# A nanobody on the helices of an ArnR1-like domain

The starting design is a nanobody that sits across the helices of an ArnR1-like winged helix-turn-helix domain-containing protein from unclassified Nitrososphaerota. All structures here are computed, and every change in binding is a prediction rather than a measurement.

Target: MLNNRRGKLEIFFDILNAISHESLENGVARPTRVHNRSKLSYDKMQSNLNELEKLHMISKSSLSITKKGRGFLADYNKIKDLQAKIERVYFSR

Starting nanobody: QVQLQESGGGLVQAGGSLRLSCAASGTSLRDSLSGWYRQAPGKEREFVATILNAESISYADSVKGRFTISRDNAKNTVYLQMNSLKPEDTAVYYCAVQPLLTDPGNYWGQGTQVTVSS

Predicted starting complex, target first:
Amino acid sequence: MLNNRRGKLEIFFDILNAISHESLENGVARPTRVHNRSKLSYDKMQSNLNELEKLHMISKSSLSITKKGRGFLADYNKIKDLQAKIERVYFSR
Amino acid sequence: QVQLQESGGGLVQAGGSLRLSCAASGTSLRDSLSGWYRQAPGKEREFVATILNAESISYADSVKGRFTISRDNAKNTVYLQMNSLKPEDTAVYYCAVQPLLTDPGNYWGQGTQVTVSS
């Protein structure tokens, strides 16, 4: 079983991804749905939202992602794609 | 200008399969959240599936194990493979895209009808 504890970058990605997912249909993300999707305790969720706002990656009041936050998502996706490529190419028999 | 074109809908018997396609232009799906929604007559539109990358895929509970979302970045197309179809899957299926880099906002296709007869 792989370790389920997430590093800081993965937690930021999960929160931003949850906001994007919950906003796709209607342009707005509902806080309780974003929280449930993040799988964080309330205190950890609030701490990470505050940090993301200080980094200018979200607007906490509207629970929306800024241009900088969307850039983070796109860059993190490239990391995940490279990780998948490494496993496919180098870990194959 | 972002444009989305769904295809692959049609009439199918219960238990059958269909594969929906959503071809995008004006944005890269690799750098986008993509998804499928559906709307049956007289009901509100509901979430079916989303894909951000191969490790970040979500499904509605009602379709888990029967539907598979995937994406072909070279063809800039997102797919929905629908197996074990039921009459309650009858709906207009819509592709939705949220670009991350170029055009903030959500974009929708015109929809493709899926009809599952008993």
């Amino acid at each position: 079983m792989l370790n389920n504890r997430r590093g800081k970058l993965e937690i930021f990605f999960d929160i931003l991804n949850a906001i994007s997912h919950e906003s796709l249909e209607n342009g707005v993300a509902r806080p309780t749905r974003v929280h449930n999707r993040s799988k964080l305790s309330y205190d950890k969720m609030q701490s990470n939202l505050n940090e993301l706002e200080k980094l200018h990656m979200i607007s906490k009041s509207s629970l929306s992602i800024t241009k900088k936050g969307r850039g983070f998502l796109a860059d993190y996706n490239k990391i995940k794609d490279l990780q998948a490529k490494i496993e496919r190419v180098y870990f194959s028999r | 200008q972002v444009q989305l074109q769904e295809s692959g809908g049609g009439l199918v018997q219960a238990g059958g399969s269909l594969r929906l396609s959503c071809a995008a232009s004006g944005t890269s799906l690799r750098d986008s959240l993509s998804g499928w929604y559906r709307q049956a007559p007289g009901k509100e539109r509901e979430f079916v599936a989303t894909i951000l990358n191969a490790e970040s895929i979500s499904y509605a509970d009602s379709v888990k194990g029967r539907f598979t979302i995937s994406r072909d970045n070279a063809k800039n197309t997102v797919y929905l493979q629908m197996n074990s179809l039921k009459p309650e899957d009858t709906a207009v299926y819509y592709c939705a895209v949220q670009p991350l880099l170029t055009d903030p906002g959500n974009y929708w296709g015109q929809g493709t009808q899926v009809t599952v007869s008993s």

Residues are numbered sequentially along each chain, without an antibody numbering scheme. The nanobody's CDR2 loop reaches from the target's His21 to Lys80, while CDR3 runs past Ser20, Ser23 and Leu24 to Arg70 and Ala74. CDR1 and the framework add packing around the target's Leu24. Each step is compared with the reference, the best design so far.

## CDR1 and CDR2

Step 1 is D31Y/S58F. Asp31 only grazes the target's Ala74 and Lys78, and Ser58 hydrogen-bonds to its Arg37. Predicted binding is about the same, so the starting design remains the reference. Tyr31 packs on the target's Ala74 and Lys78 and Phe58 on its His21, but the hydrogen bond goes, as does Leu52's packing on the target's Asn77. Gains and losses may cancel.

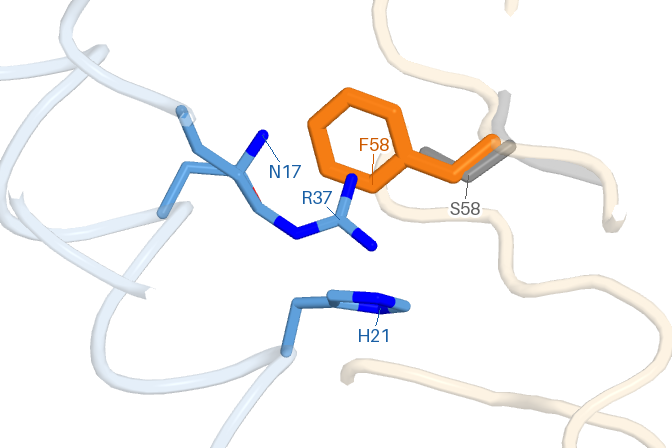
S58F beside the target's Asn17, His21 and Arg37, with the old side chain gray, the new one orange and target residues blue. These views use one predicted model apiece and draw its polar contacts as dashes; some don't hold up in repeat predictions, and the text doesn't count them.

Step 2, L52Y, replaces a leucine lying against the target's Phe13, Asn17 and Asn77. The variant ranks worse and is dropped. Tyr52 keeps those partners, reaches the target's Leu73 and hydrogen-bonds to its Ser20 and Asn77. The contacts do not explain the loss, though a rigid ring may fit awkwardly here.

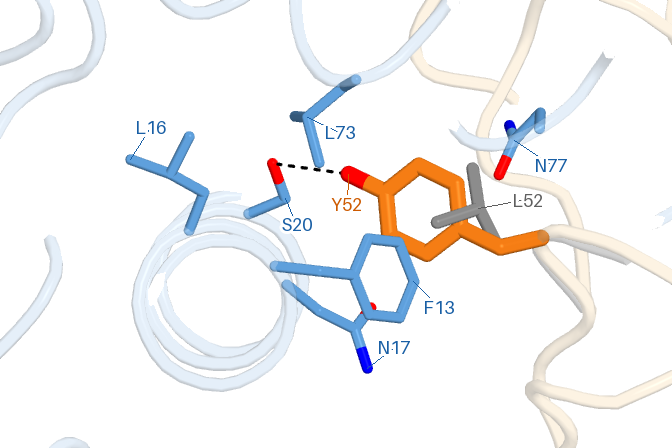
L52Y among the target's Phe13, Asn17, Ser20, Leu73 and Asn77.

## CDR3 and the surface around Leu24

Step 3 combines S58L/N106D. Ser58 bonds to the target's Arg37, while Asn106 hydrogen-bonds to the backbone of its Ser23 and rests on its Leu24. The result is a large predicted loss. The model cannot place this variant reliably, and the pair does not reveal which replacement is responsible.

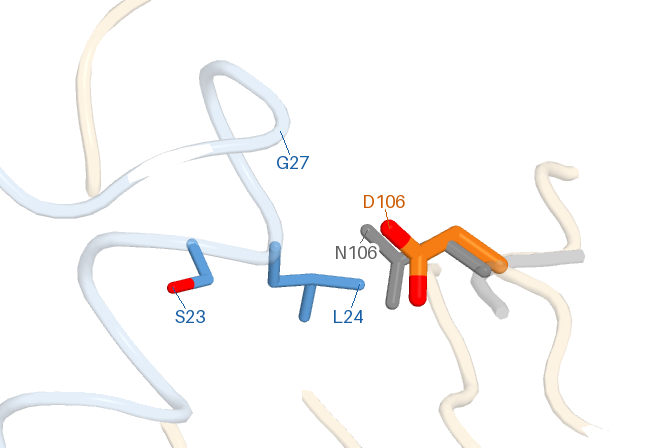
N106D near the target's Ser23, Leu24 and Gly27.

In step 4, A96M lengthens a small side chain touching the target's Leu24. Predicted binding is weaker. Met96 still meets that leucine, but the framework's Tyr37 and Phe47 lose their packing on the target, despite new hydrogen bonds from Tyr37 and Ser56. The extra bulk probably disturbs a close fit.

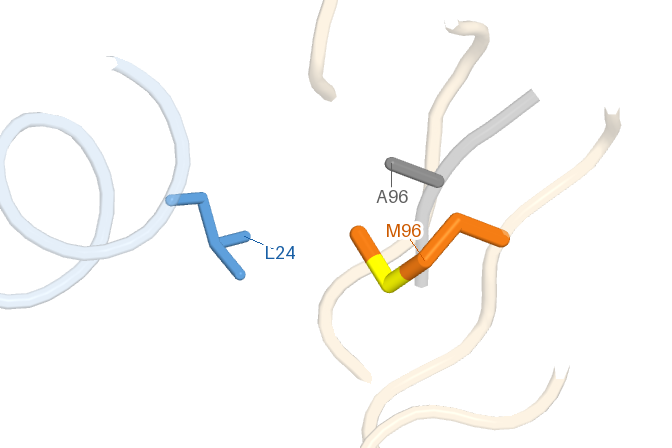
A96M against the target's Leu24.

Step 5 is Q98A/L101D. Gln98 hydrogen-bonds to the target's Ser20 and Ser23, and Leu101 covers its Ala74. This design comes out far behind in the prediction. Ala98 merely brushes the target's Leu24, and Asp101 finds no lasting partner. Either the missing hydrogen bonds or the lost nonpolar contact could be costly.

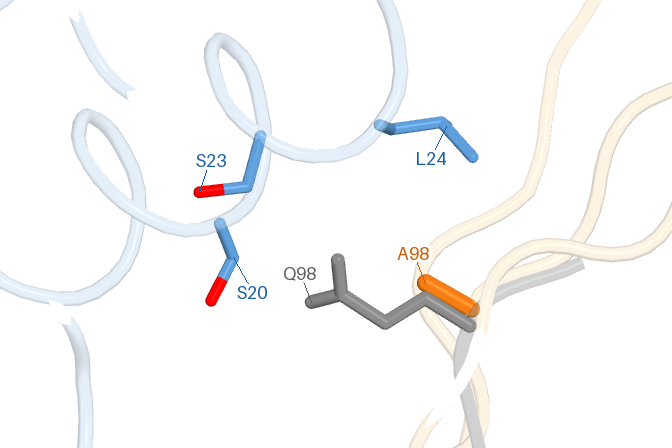
Q98A with the target's Ser20, Ser23 and Leu24.

Step 6, N106Q, adds a carbon to the amide side chain that meets the target's Ser23 backbone and Leu24. It is expected to reduce affinity sharply. Gln106 preserves both contacts, although Gln98 loses its bond to the target's Ser23. So small a change hardly explains the size of the loss, but side-chain length appears to matter.

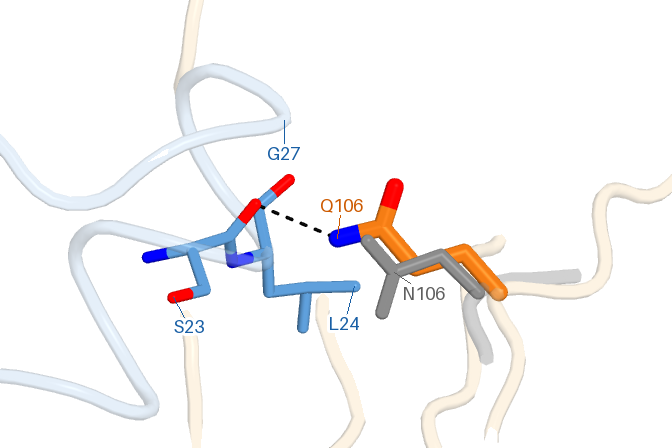
N106Q beside the target's Ser23, Leu24 and Gly27.

Step 7 pairs T50Y/L100P. Thr50 packs on and hydrogen-bonds to the target's His21. Leu100 lies on the target's Leu73 and Ala74, with a backbone hydrogen bond to its Arg70. The variant ranks far worse, and its placement is uncertain. Tyrosine may crowd the histidine, while proline restricts the loop and lacks a backbone NH. Either could be at fault.

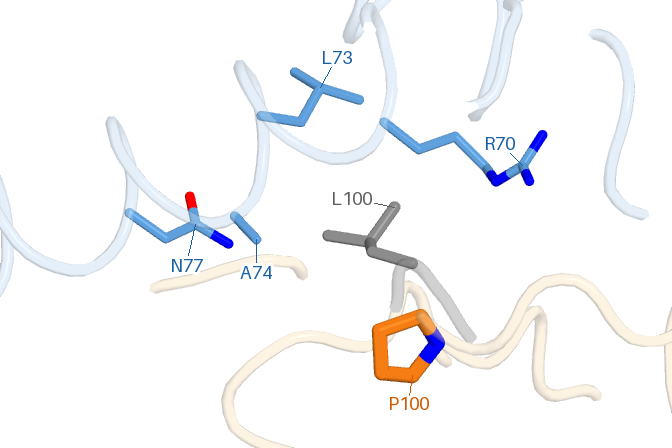
L100P, with the variant laid onto the reference's pose, near the target's Arg70, Leu73, Ala74 and Asn77.

Step 8 tests N106D alone, again at the contact with the target's Ser23 and Leu24. Predicted binding is much weaker. Asp106 stays on the leucine, but neither it nor Gln98 bonds to the serine. Aspartate cannot donate a hydrogen bond as an amide does, and together with step 6 this suggests that the site needs both asparagine's chemistry and its length. This replacement could account for the loss in step 3.

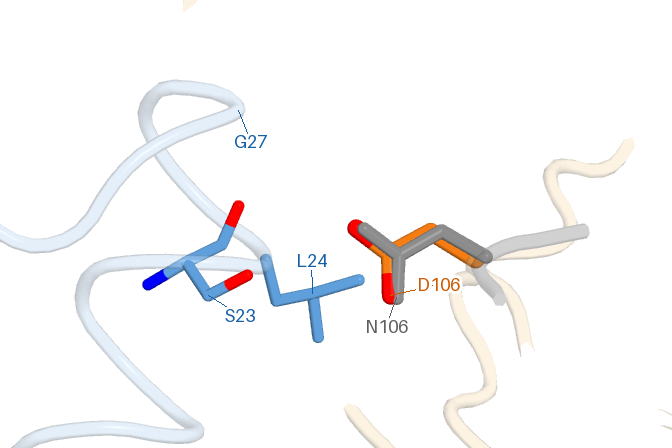
N106D with the target's Ser23, Leu24 and Gly27.

## CDR2 along the Lys80 helix

Step 9 makes E55M/D103E on the starting design, still the reference. Glu55 forms a salt bridge with the target's Lys80, while Asp103 has no stable target contact. The pair brings a predicted gain and becomes the reference. Met55 lies along the target's Lys80, Gln83 and Ala84, and Asn53 also packs on that lysine. Glu103 remains free, so methionine is the likelier cause, though it is not tested alone. Exposed salt bridges often contribute little, and covering the lysine's hydrocarbon stem may be worth more.

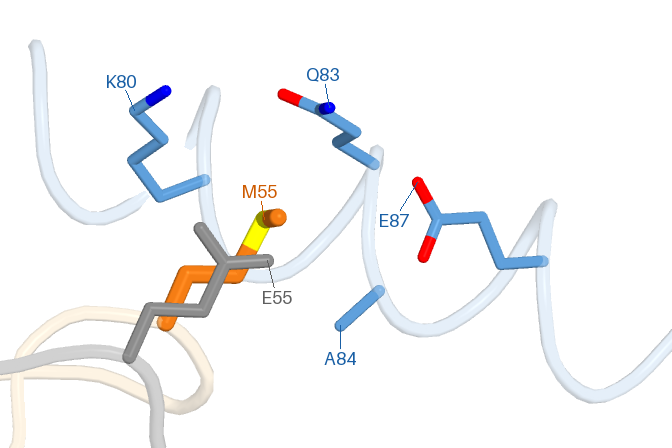
E55M along the target's Lys80, Gln83, Ala84 and Glu87.

Step 10 is S28I/M55D. Ser28 makes no regular contact with the target, whereas Met55 spans its Lys80, Gln83 and Ala84. The design ranks worse and is set aside. Ile28 also finds no partner. Asp55 restores a salt bridge to the lysine but misses the other residues, and Ala54 loses its backbone hydrogen bond to the target's Asp81. Reach seems more useful here than charge, although the isoleucine may contribute to the loss.

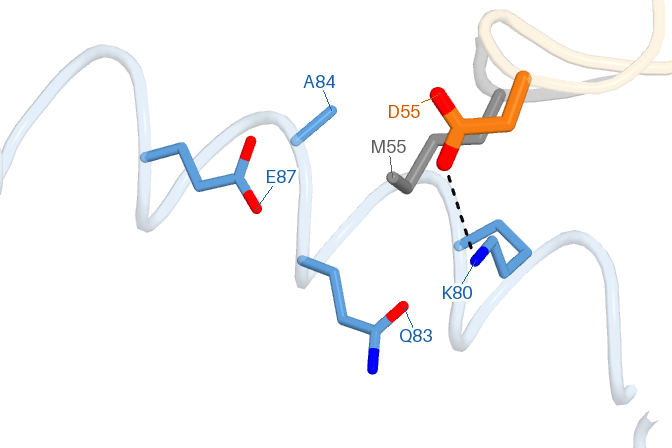
M55D beside the target's Lys80, Gln83, Ala84 and Glu87.

Step 11, M55V/N106D, alters the same methionine and the asparagine at the target's Ser23 and Leu24. A large predicted loss follows. Val55 touches only the target's Lys80, and Asp106 again lacks the bond to the serine. Since N106D is costly by itself, this says little about valine.

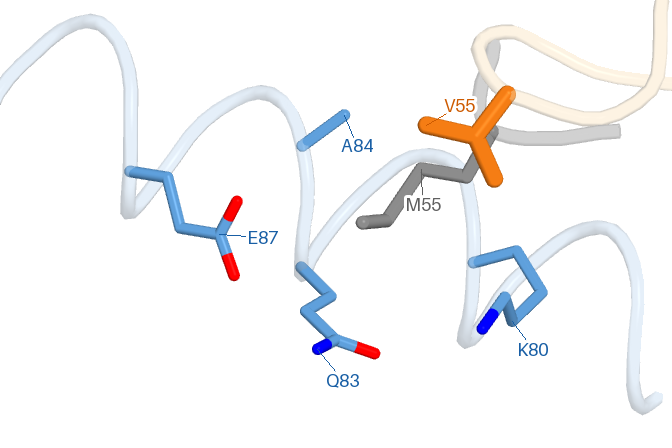
M55V near the target's Lys80, Gln83, Ala84 and Glu87.

## Across the helical face, from Phe13 to Ala84

Step 12 trims side chains with T50S/V97A. Thr50 bonds to and packs on the target's His21, and Val97 skims its Leu24. The prediction is essentially unchanged, and the reference stays. Ser50 gives up the packing but keeps the hydrogen bond, suggesting that the hydroxyl is the useful part. Gln98 loses its bond to the target's Ser23 here too, so that loss is unlikely to explain step 6.

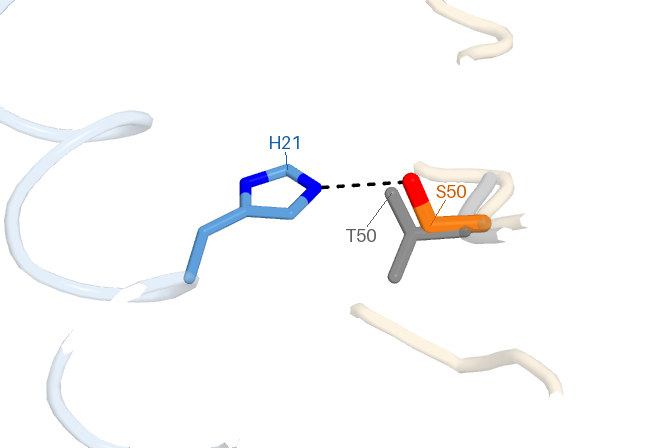
T50S beside the target's His21.

Step 13 is D31A/L52S. Asp31 lightly touches the target's Ala74, and Leu52 sits against its Phe13, Asn17 and Asn77. The pair comes out behind in the prediction. Ala31 loses contact and Ser52 retains only the target's Asn77. The nanobody shifts, taking Asn53 and Met55 off the target's Lys80. Serine probably leaves too much space unfilled, though its effect is not isolated.

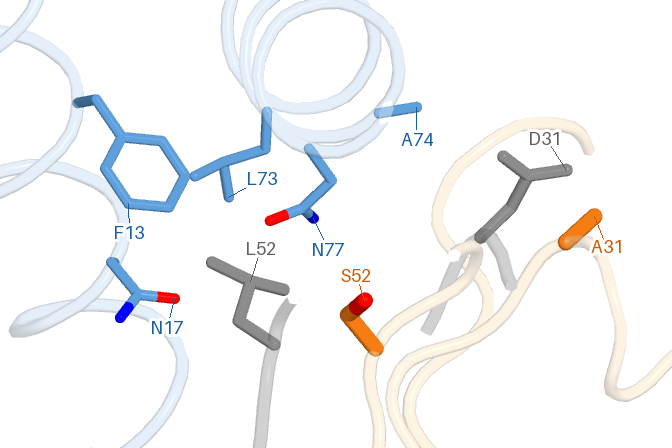
L52S and D31A with the target's Phe13, Asn17, Leu73, Ala74 and Asn77.

Step 14, M55W, puts a broad ring where methionine covers the target's Lys80, Gln83 and Ala84. Predicted binding is far weaker. Trp55 no longer meets the glutamine, Leu52 leaves the target's Asn17, and Ala54 loses its bond to the target's Asp81. The ring may push CDR2 out of position.

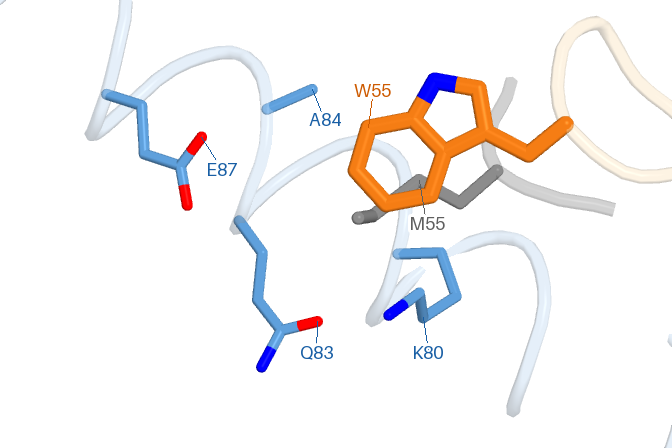
M55W against the target's Lys80, Gln83, Ala84 and Glu87.

Step 15 combines S58D/L101I. In this reference Ser58 only just reaches the target's Arg37, and Leu101 rests on its Ala74. The variant ranks better and becomes the reference. Ile101 keeps the alanine contact, Pro104 gains packing on the target's Arg70, and Asp58 grazes its His21 and Arg37. Attraction to Arg37 or a better-seated CDR3 might help, but the contacts leave the cause unclear.

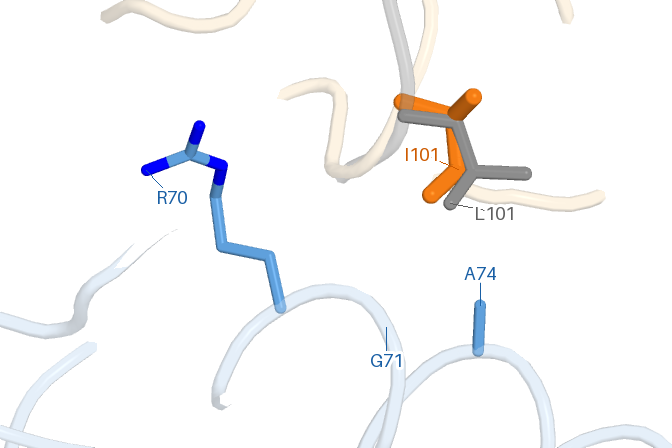
L101I near the target's Arg70, Gly71 and Ala74.

Step 16 is L52M, at a leucine now packing on the target's Phe13 and Asn77. It is expected to enhance affinity greatly and is kept. Met52 adds the target's Asn17 and Leu73 to those partners, along with a backbone hydrogen bond to its Asn77. A slender, flexible chain probably fills a space that serine cannot span and that tyrosine fits less comfortably.

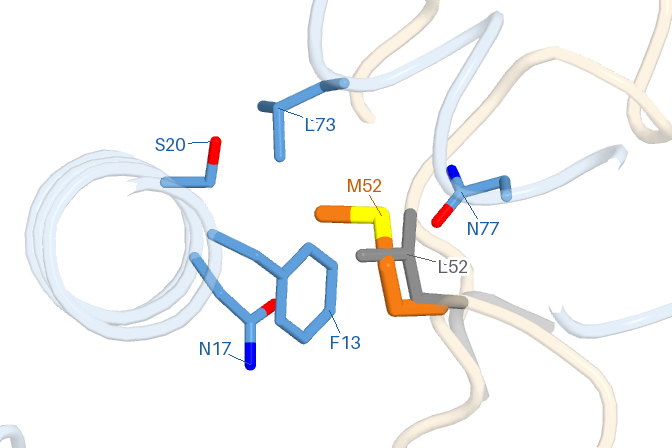
L52M among the target's Phe13, Asn17, Ser20, Leu73 and Asn77.

## The whole interface

The best design carries L52M/E55M/S58D/L101I/D103E. It ranks far better than the start, and its interface is modelled with confidence.

Final nanobody: QVQLQESGGGLVQAGGSLRLSCAASGTSLRDSLSGWYRQAPGKEREFVATIMNAMSIDYADSVKGRFTISRDNAKNTVYLQMNSLKPEDTAVYYCAVQPLITEPGNYWGQGTQVTVSS

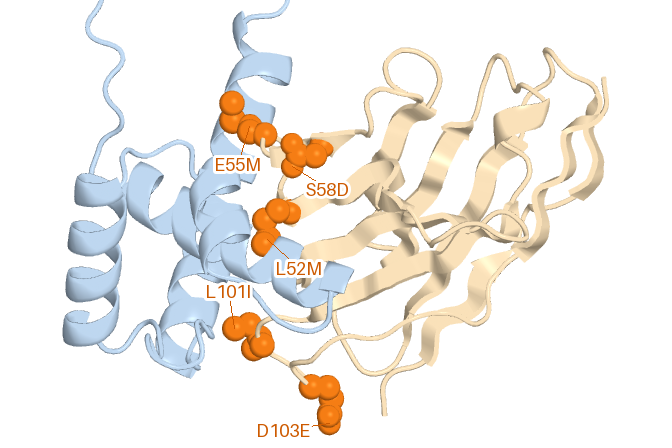
The final complex, with the target pale blue, the nanobody pale orange and side chains that differ from the start as orange spheres.

The predictions favor long, flexible, nonpolar side chains in CDR2: Met52 between the target's Phe13, Asn17, Leu73 and Asn77, and Met55 along its Lys80, Gln83 and Ala84. They also favor Asn106 at the target's Ser23 and a small Ala96 against its Leu24.

With less certainty, since these positions change only in pairs, they support a small hydroxyl at 50 for the target's His21, Gln98 for its Ser20, and aliphatic residues at 100 and 101 over its Leu73 and Ala74. The replacements to avoid, by prediction, are large rings at 52 or 55, extra bulk at 96, a longer or acidic side chain at 106, and probably short polar ones at 52 or 55.